# Fitting an antibody to ribosomal protein bS16

A surface crowded with charged side chains is comfortable in water, and anything that covers it has to pay for the water it displaces. That was the problem posed by our target, small ribosomal subunit protein bS16 from Rickettsia felis, in which acidic and basic residues lie side by side.

The target sequence: MAVKIRLARGGAKKRPFYRVVVANATAPRDGDFLEKVGTYNPMLASDNSERVVLKKDRIEYWLGTGAKPTERVAKFIEQAGVTLPEKVKKEMEVKAKNRKVRPSKKEAKEA

The starting antibody Fv: VH: QVQLVQSGAEVKKPGASVKVSCKASGYTFTFPYMHWVRQAPGQGLEWMGYINVLLGRTKYHQNFKDRVTMTRDTSISTAYMELSRLRSDDTAVYYCARPLYPGSYSYSFAYWGQGTTVTVSS VL: DIVMSQSPSSLSASVGDRVTITCKSSQSLYDLVDEKNDLAWYQQKPGKSPKLLIYWASTRASGVPDRFSGSGSGTDFTLTISSLQPEDFATYYCQQWKDGVTFGQGTKLEIK

Backbone model:
Amino acid sequence: MAVKIRLARGGAKKRPFYRVVVANATAPRDGDFLEKVGTYNPMLASDNSERVVLKKDRIEYWLGTGAKPTERVAKFIEQAGVTLPEKVKKEMEVKAKNRKVRPSKKEAKEA
Amino acid sequence: QVQLVQSGAEVKKPGASVKVSCKASGYTFTFPYMHWVRQAPGQGLEWMGYINVLLGRTKYHQNFKDRVTMTRDTSISTAYMELSRLRSDDTAVYYCARPLYPGSYSYSFAYWGQGTTVTVSS
Amino acid sequence: DIVMSQSPSSLSASVGDRVTITCKSSQSLYDLVDEKNDLAWYQQKPGKSPKLLIYWASTRASGVPDRFSGSGSGTDFTLTISSLQPEDFATYYCQQWKDGVTFGQGTKLEIK
């Protein structure tokens, strides 16, 4: 079963606030999740320590089980000083290189 | 039925080391945090640190940082705590403990080993 | 370290009594990520390992009788036993995990 670490929206209108959550890949983006492992408040200044708050030990646990962070969450994880697994780093590098090509074979197949 | 079974009592002299084991059963080793807590006779509980048994990463309380080493052997589901340069005030019961579950982050310890008495006397 | 102060340090009570034990932390235990207070309560009998009673300040652990309840937030927390039973005579500890782990010094509950 695929598990992802991703952002889930919260907060009020005009005041976005995100939870960093671990969820099954098939779950709705803002639906049920397995564990809340952080917060992201984009309304705070970039130098405010509460802008991104991560439970580092919990994130390390889930990464160790094979959970895949989204690209945005992966950047938060690295900025917090947590090392991403090499497999995750390589997948992120491949996706970055392929960003400006036609839709992937997977997307074309499922369309 | 989660169980944590610890090694037996130890009698040591000052300056020696002790290594206590904690074998986990009744769950998969996917819940990786094993904590160590000690209790001196007639005293309260004192947290020593943890090991992430999957990754091998540790966090130690400042009071123990230069004397404690926590390790594990995943093939036998066993965590270890070694305390060096023992002093008489290290006489205590040493517990391993596991947090409730990973689905809701919490260092509330639902599972405890039976305790290992370590006596340090000259 | 966040200091955890329990009161009283000991008390005597009779079967059937209502008992409250308080725990005060030197800093707020409210965690922005959990949206809960990082506080637990334990029972320990002589020669035995601690037993988890309450976590998240007010959530009863599995198998813990309804007579045990937790309340409070921020820095002030209470464990209540609504009608003491003979098996409830023990030492009780609060514990925080907001920043590291520390325990209160304990409250010994004795039979009168």

Every structure and outcome here came from computer prediction rather than measurement, and real binding may differ.

At each step, a script made substitutions in the baseline, the best design up to that point. I label antibody residues HC or LC, for heavy or light chain, and residues without either label are the target's. Numbering runs sequentially along each chain.

## The CDR loops of both chains

We began with HC G103→T in CDR-H3. The starting antibody had no reliable placement on the target, so the glycine had no contacts to speak of. The variant was predicted to be just as poor a binder as the baseline. It too lacked a defined position, and it was dropped.

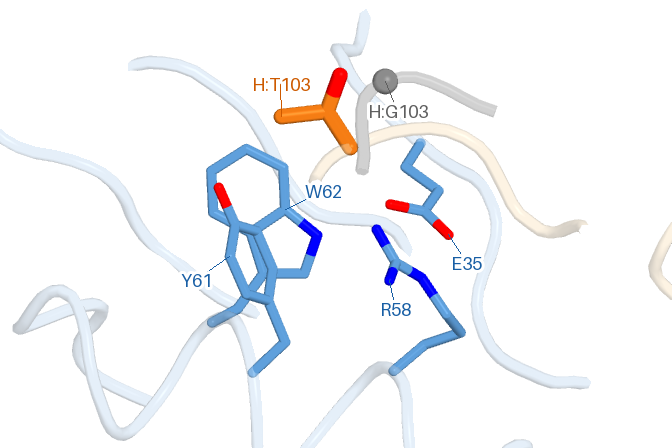
HC G103→T, with the old binder laid onto the new pose, shows the old residue in gray, the new one in orange, and target E35, R58, Y61 and W62 in blue. The close-ups each come from a single predicted structure, whose polar contacts are dashed; only those that persist from model to model count as bonds in the text.

Next came HC P32→W/HC Y105→H, in CDR-H1 and CDR-H3, where neither old residue had an identifiable partner. With both applied, the expected hold on the target stayed about the same. Adding one large ring and shrinking another left the docking uncertain, and neither was kept.

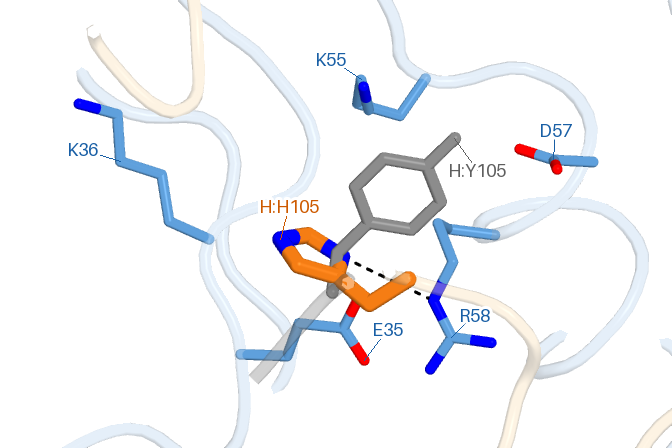
HC Y105→H is shown with target E35, K36, K55, D57 and R58.

HC Y33→F/HC G103→T removed a hydroxyl from CDR-H1 and revisited the threonine, again with no known contacts to lose. Computed affinity remained as poor as the baseline's. No settled complex emerged, so the pair was discarded.

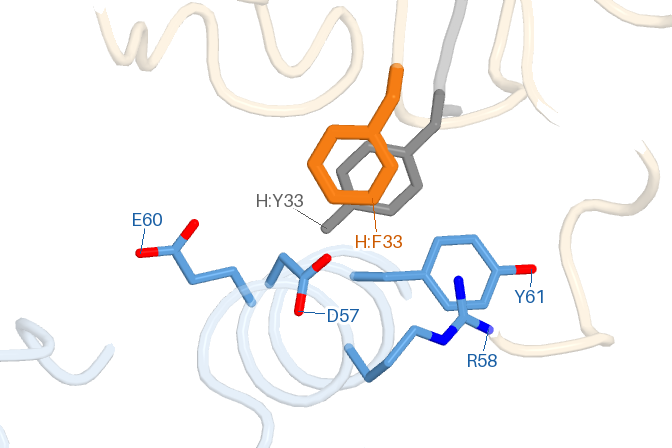
HC Y33→F is shown with target D57, R58, E60 and Y61.

HC L54→V/LC V33→D shortened a CDR-H2 side chain and put a charge into CDR-L1, both at positions without assigned partners. The prediction was an equally poor binder. Its placement was still unresolved, and the baseline stood.

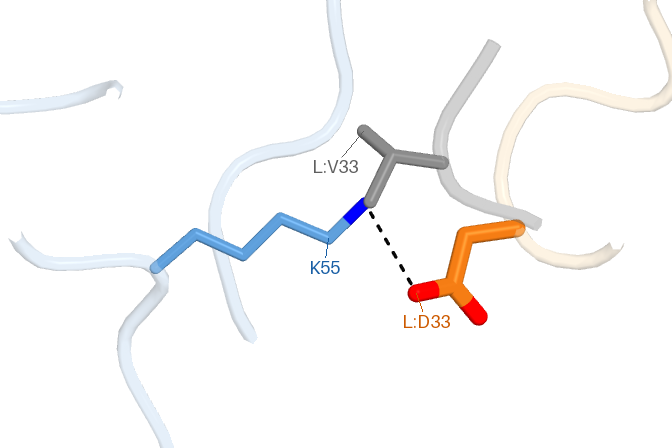
LC V33→D appears with target K55, the old binder laid onto the new pose.

HC G103→V gave the same unplaced glycine a branched, nonpolar side chain. Modelled binding persisted roughly unchanged. Like threonine, valine alone did not settle the antibody, and it was set aside.

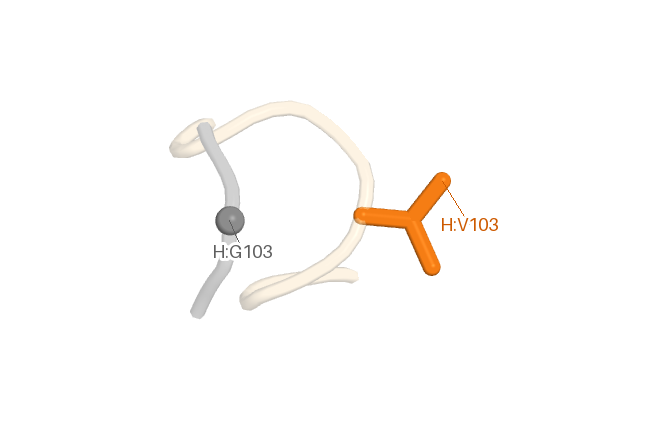
HC G103→V is shown with the old binder laid onto the new pose and no target residue close enough to draw.

LC D31→Q neutralized a CDR-L1 aspartate whose contacts were likewise unknown. Predicted affinity hardly departed from the baseline. There was still no trustworthy complex to interpret, and the aspartate stayed.

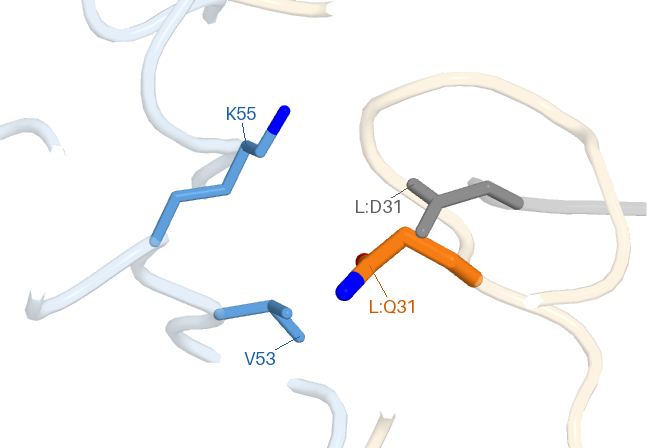
LC D31→Q is shown with target V53 and K55.

## CDR-H1, CDR-H2 and CDR-L1

HC F31→K/HC G103→T exchanged a CDR-H1 aromatic for lysine, alongside the familiar threonine. Neither old residue had defined contacts. The pair was predicted to make a far better binder, and it became the baseline.

The antibody now had a definite position, yet HC K31 only grazed Y61, on a target helix, and HC T103 made no lasting contact. So little contact does not explain so large a gain. Threonine alone had done nothing, which suggests that the lysine substitution was needed, though the two may have worked together.

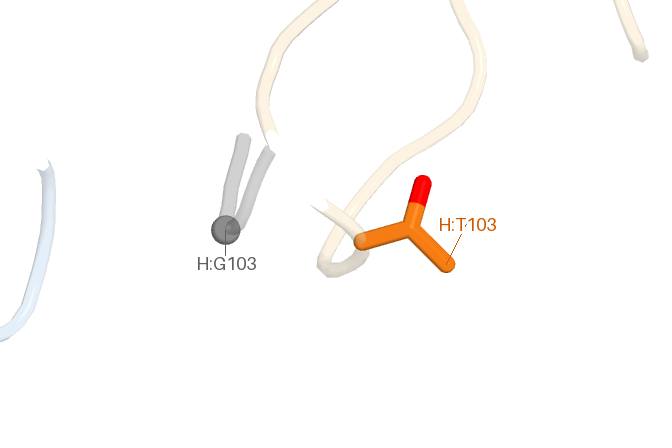
HC G103→T is shown with the old binder laid onto the new pose and no target residue within drawing range.

In HC N52→R/LC V33→Q, the old asparagine had only brushed Y61. The valine had rested against K36, V37, G38, V53 and K55, with a backbone hydrogen bond to K36. With these substitutions, binding was expected to weaken sharply. The defined docking disappeared, and the pair was rejected. Either longer side chain may have crowded the interface, and this step could not separate them.

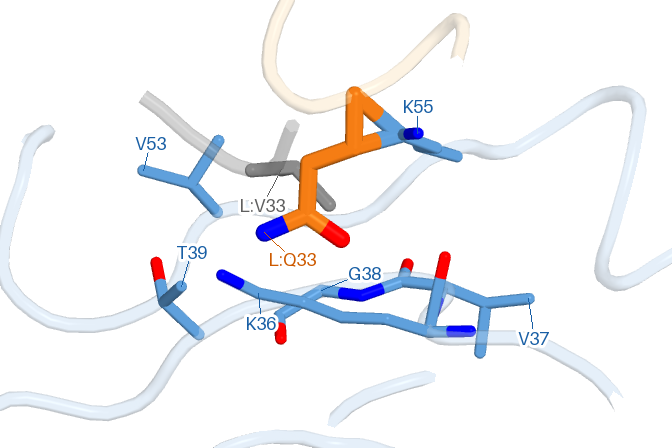
LC V33→Q is shown with target K36, V37, G38, T39, V53 and K55.

HC K31→T replaced the lysine that lightly touched Y61. Computed affinity fell far below the baseline, and the antibody could no longer be placed reliably. The lysine stayed. Both phenylalanine and threonine had now fared badly here, so merely removing the ring was apparently insufficient. Lysine's charge or reach may have mattered, although no salt bridge was seen to support that idea.

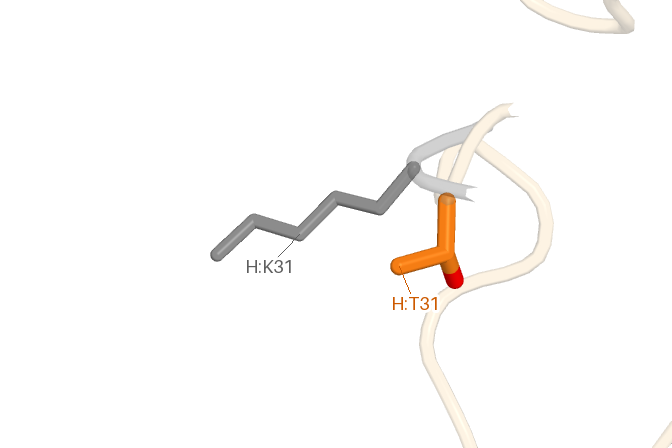
HC K31→T is shown with the old binder laid onto the new pose and no target residue near enough to draw.

## The target helix and neighbouring strands

HC Y33→F/HC L55→S altered two residues facing the helix. The tyrosine had lain against D57 and Y61 and hydrogen-bonded to the D57 backbone, while the leucine had covered G64. The result was predicted to be a poorer binder and was not kept.

The antibody shifted. HC F33 retained only Y61, HC S55 had no stable partner, and HC L54 lost Y61 and T65. HC P32 and HC N52 moved against Y61, and LC L32 took over V53 from LC V33. Either substitution could have prompted this rearrangement.

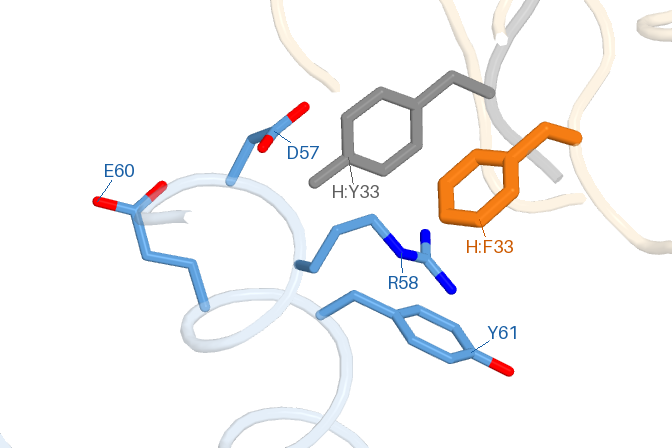
HC Y33→F is drawn with target D57, R58, E60 and Y61.

HC Y33→F was then tried alone, on the same tyrosine that hydrogen-bonded to D57. The modelled grip on the target strengthened, giving us a new baseline.

The ring kept both D57 and Y61, and HC T103 gained a backbone hydrogen bond to R58. Perhaps the hydroxyl's bond had not repaid the cost of taking it out of water. The comparison also pointed to the serine as the previous step's liability, although HC L55 lost its G64 contact here too, so that loss alone was not the explanation. Notice that this same phenylalanine had brought no gain earlier, in an antibody without a settled position.

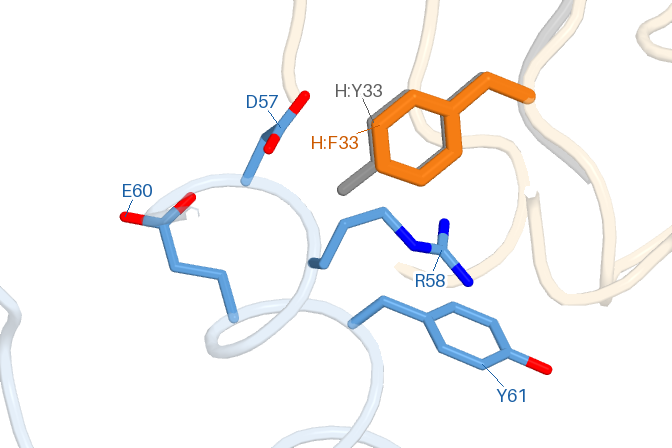
HC Y33→F appears alongside target D57, R58, E60 and Y61.

HC T30→W put the largest side chain where threonine had just reached Y61. Predicted affinity declined steeply. The complex lost its definition, and threonine was retained. The indole may have had no room, or may have distorted CDR-H1; a faint contact need not mean free space.

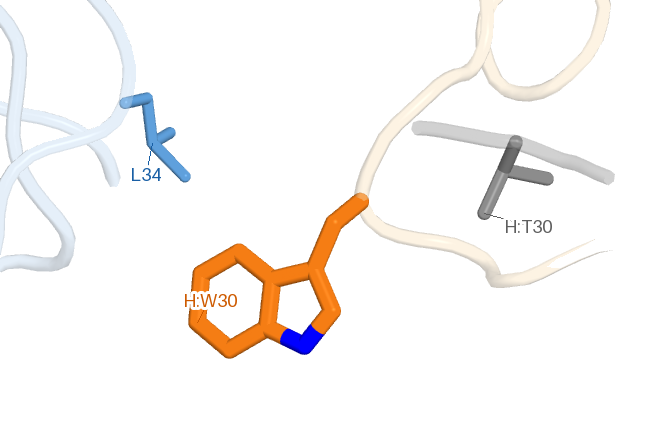
HC T30→W appears with target L34, the old binder laid onto the new pose.

LC V33→Y enlarged the valine that nestled among K36, V37, G38, V53 and K55 and made a backbone hydrogen bond to K36. This was predicted to leave a far poorer binder. No reliable placement survived, and the valine stayed. The likely reason was a shallow seat sized for a small side chain, which would also fit the earlier pair containing glutamine.

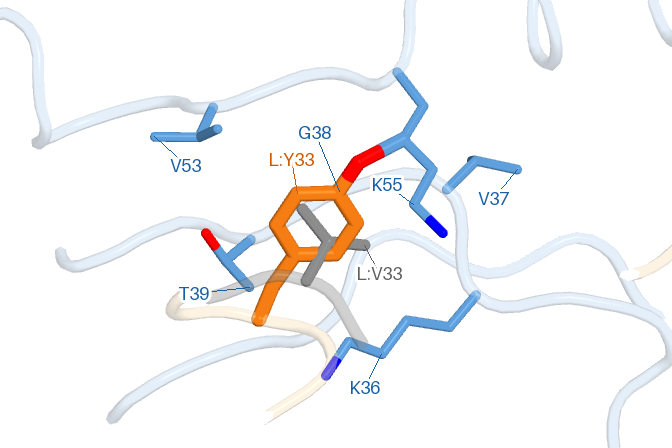
LC V33→Y is shown with target K36, V37, G38, T39, V53 and K55.

HC N52→L swapped the amide that skimmed Y61 for a hydrocarbon of similar size. Binding was expected to tighten slightly, and the leucine was carried forward.

It settled against E60 and Y61, while HC L55 regained G64 and HC T103 lost its contact with W62. Leucine probably suited the Y61 ring and the nonpolar stem of E60, without the length or charge of the arginine tried before.

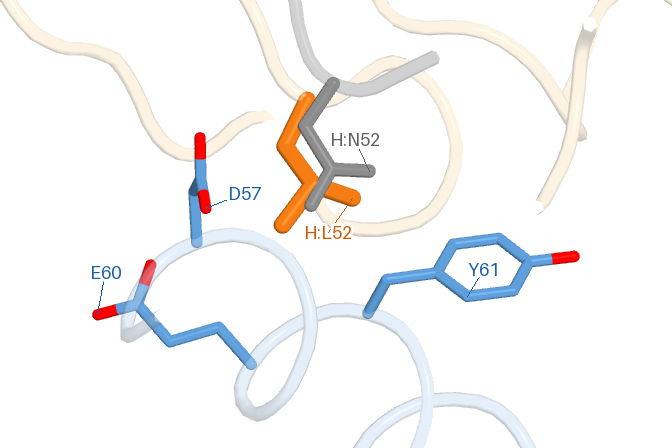
HC N52→L is shown with target D57, E60 and Y61.

## CDR-H3 and the target's charged side chains

In HC P102→D/LC L32→K, the proline had made glancing contact with R58, and the leucine had leaned on E50. Computed affinity dropped below the baseline, and both substitutions were discarded.

Yet HC D102 made a backbone hydrogen bond to R58, and LC K32 formed a salt bridge with E50 and lay against F17. HC T103 and HC S104 picked up target E35, while HC T103 lost its bond to R58. The new polar contacts may not have covered their desolvation cost, or losing proline may have loosened the loop.

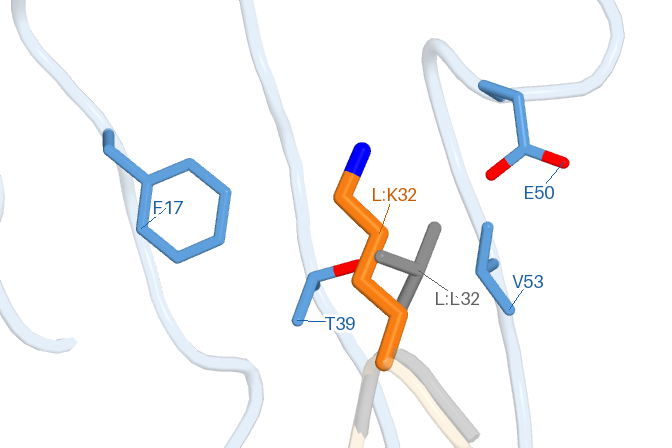
LC L32→K is shown with target F17, T39, E50 and V53.

HC L55→I/HC S108→A changed the leucine over G64 and a serine with no persistent contact. The prediction was an essentially unchanged binder, so the baseline held.

The isoleucine only brushed E60 and G64, and the alanine found no partner. HC R57 gained packing against E60 and HC Y105 gained hydrogen bonds to target E35 and K55, while HC T103 lost its bond to R58. These changes may simply have cancelled.

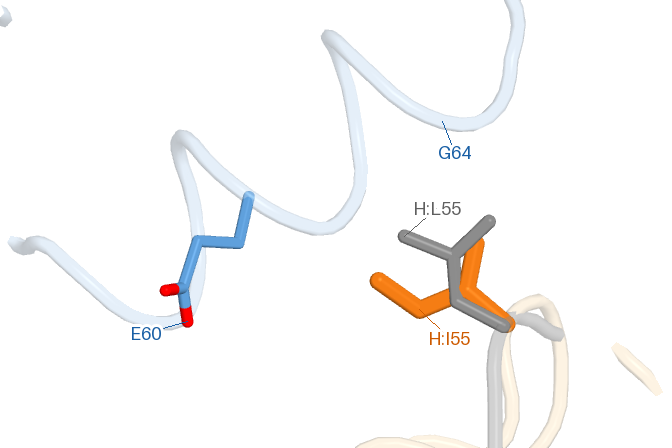
HC L55→I is shown with target E60 and G64.

HC S104→K placed a positive charge where serine had lightly touched target E35 and R58. The expected hold on the target stayed much the same, and the lysine was not adopted.

Its contacts were equally faint. The backbone hydrogen bond to R58 passed from HC T103 to HC P102, and LC E35 lost its salt bridge with K36. Near both an acid and a base, the added charge perhaps had little to gain.

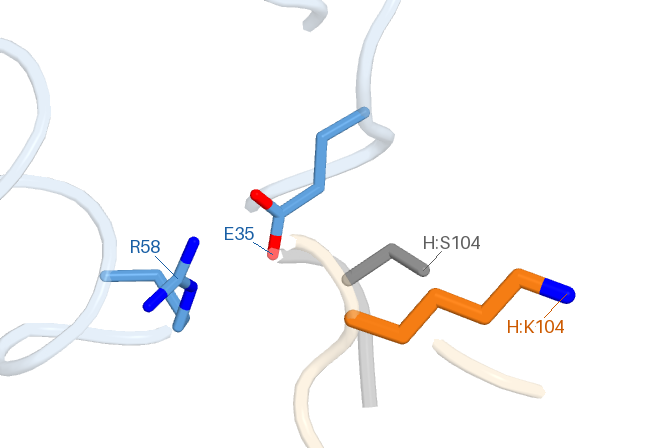
HC S104→K is shown with target E35 and R58.

HC Y101→G/LC D34→N removed a ring with no stable target contact and neutralized an aspartate that had formed a salt bridge with K55. Predicted affinity improved on the baseline, and both were kept.

HC G101 remained out of steady contact, LC N34 only grazed K36 and K55, and HC T103 lost its bond to R58. The contacts therefore did not account for the gain. Glycine may have relaxed CDR-H3, or the aspartate may have been surplus in an already acidic loop, but neither substitution was tested alone.

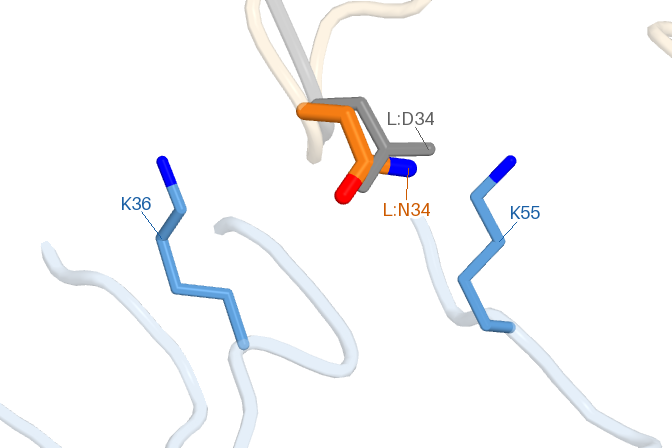
LC D34→N is shown with target K36 and K55.

HC P32→Q/HC S106→T changed two residues that had no regular contact with the target. The variant was predicted to bind about as well as the baseline and was not retained. Neither new side chain engaged the target, which may explain the flat result, although HC F33 lost its packing against Y61.

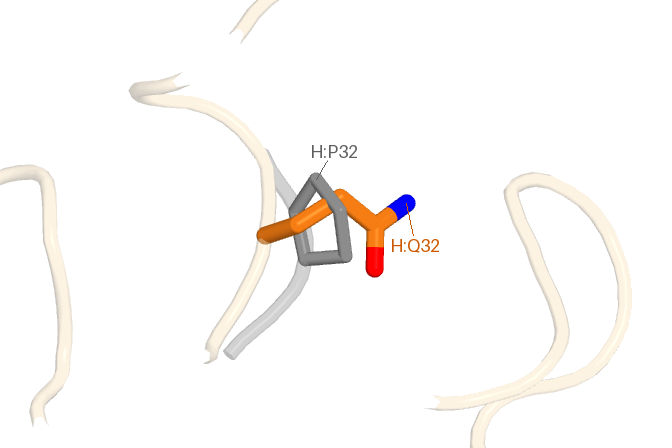
HC P32→Q is shown with no target residue close enough to draw.

## The whole interface

The best design overall carried HC F31→K/HC Y33→F/HC N52→L/HC Y101→G/HC G103→T/LC D34→N. It was predicted to bind far better than the starting antibody, through a confidently modelled interface.

Its sequence: VH: QVQLVQSGAEVKKPGASVKVSCKASGYTFTKPFMHWVRQAPGQGLEWMGYILVLLGRTKYHQNFKDRVTMTRDTSISTAYMELSRLRSDDTAVYYCARPLGPTSYSYSFAYWGQGTTVTVSS VL: DIVMSQSPSSLSASVGDRVTITCKSSQSLYDLVNEKNDLAWYQQKPGKSPKLLIYWASTRASGVPDRFSGSGSGTDFTLTISSLQPEDFATYYCQQWKDGVTFGQGTKLEIK

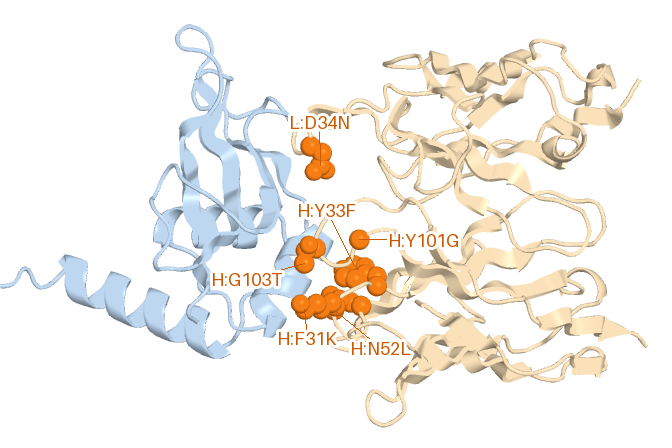
The whole final complex shows the target in pale blue and the binder in pale orange, with side chains that differ from the start as orange spheres.

So what did this target want? On the helix, the predictions favored nonpolar side chains: HC F33 against D57 and Y61, HC L52 against E60 and Y61, HC L54 across Y61, G64 and T65, and HC L55 over G64. On the strands they favored a compact valine, LC V33, among K36, V37, G38, V53 and the adjoining K55, with LC L32 beside it on E50.

Polar partners completed the modelled interface. Salt bridges joined HC R57 to E60, LC D31 to K55, and LC E35 to K36. HC Y105 lay across K55, D57 and R58 and, like HC Y107, hydrogen-bonded to D57, while the HC P102 backbone held R58. The predictions also strongly favored keeping HC K31, for reasons its contacts did not reveal, and preferred HC G101 and LC N34 as a pair.

They argued against bulky rings in place of HC T30 or LC V33, against serine in place of HC L55, and against assuming that an extra salt bridge would pay. What they favored was closely sized nonpolar packing on the helix and strands, with the surrounding charges matched selectively.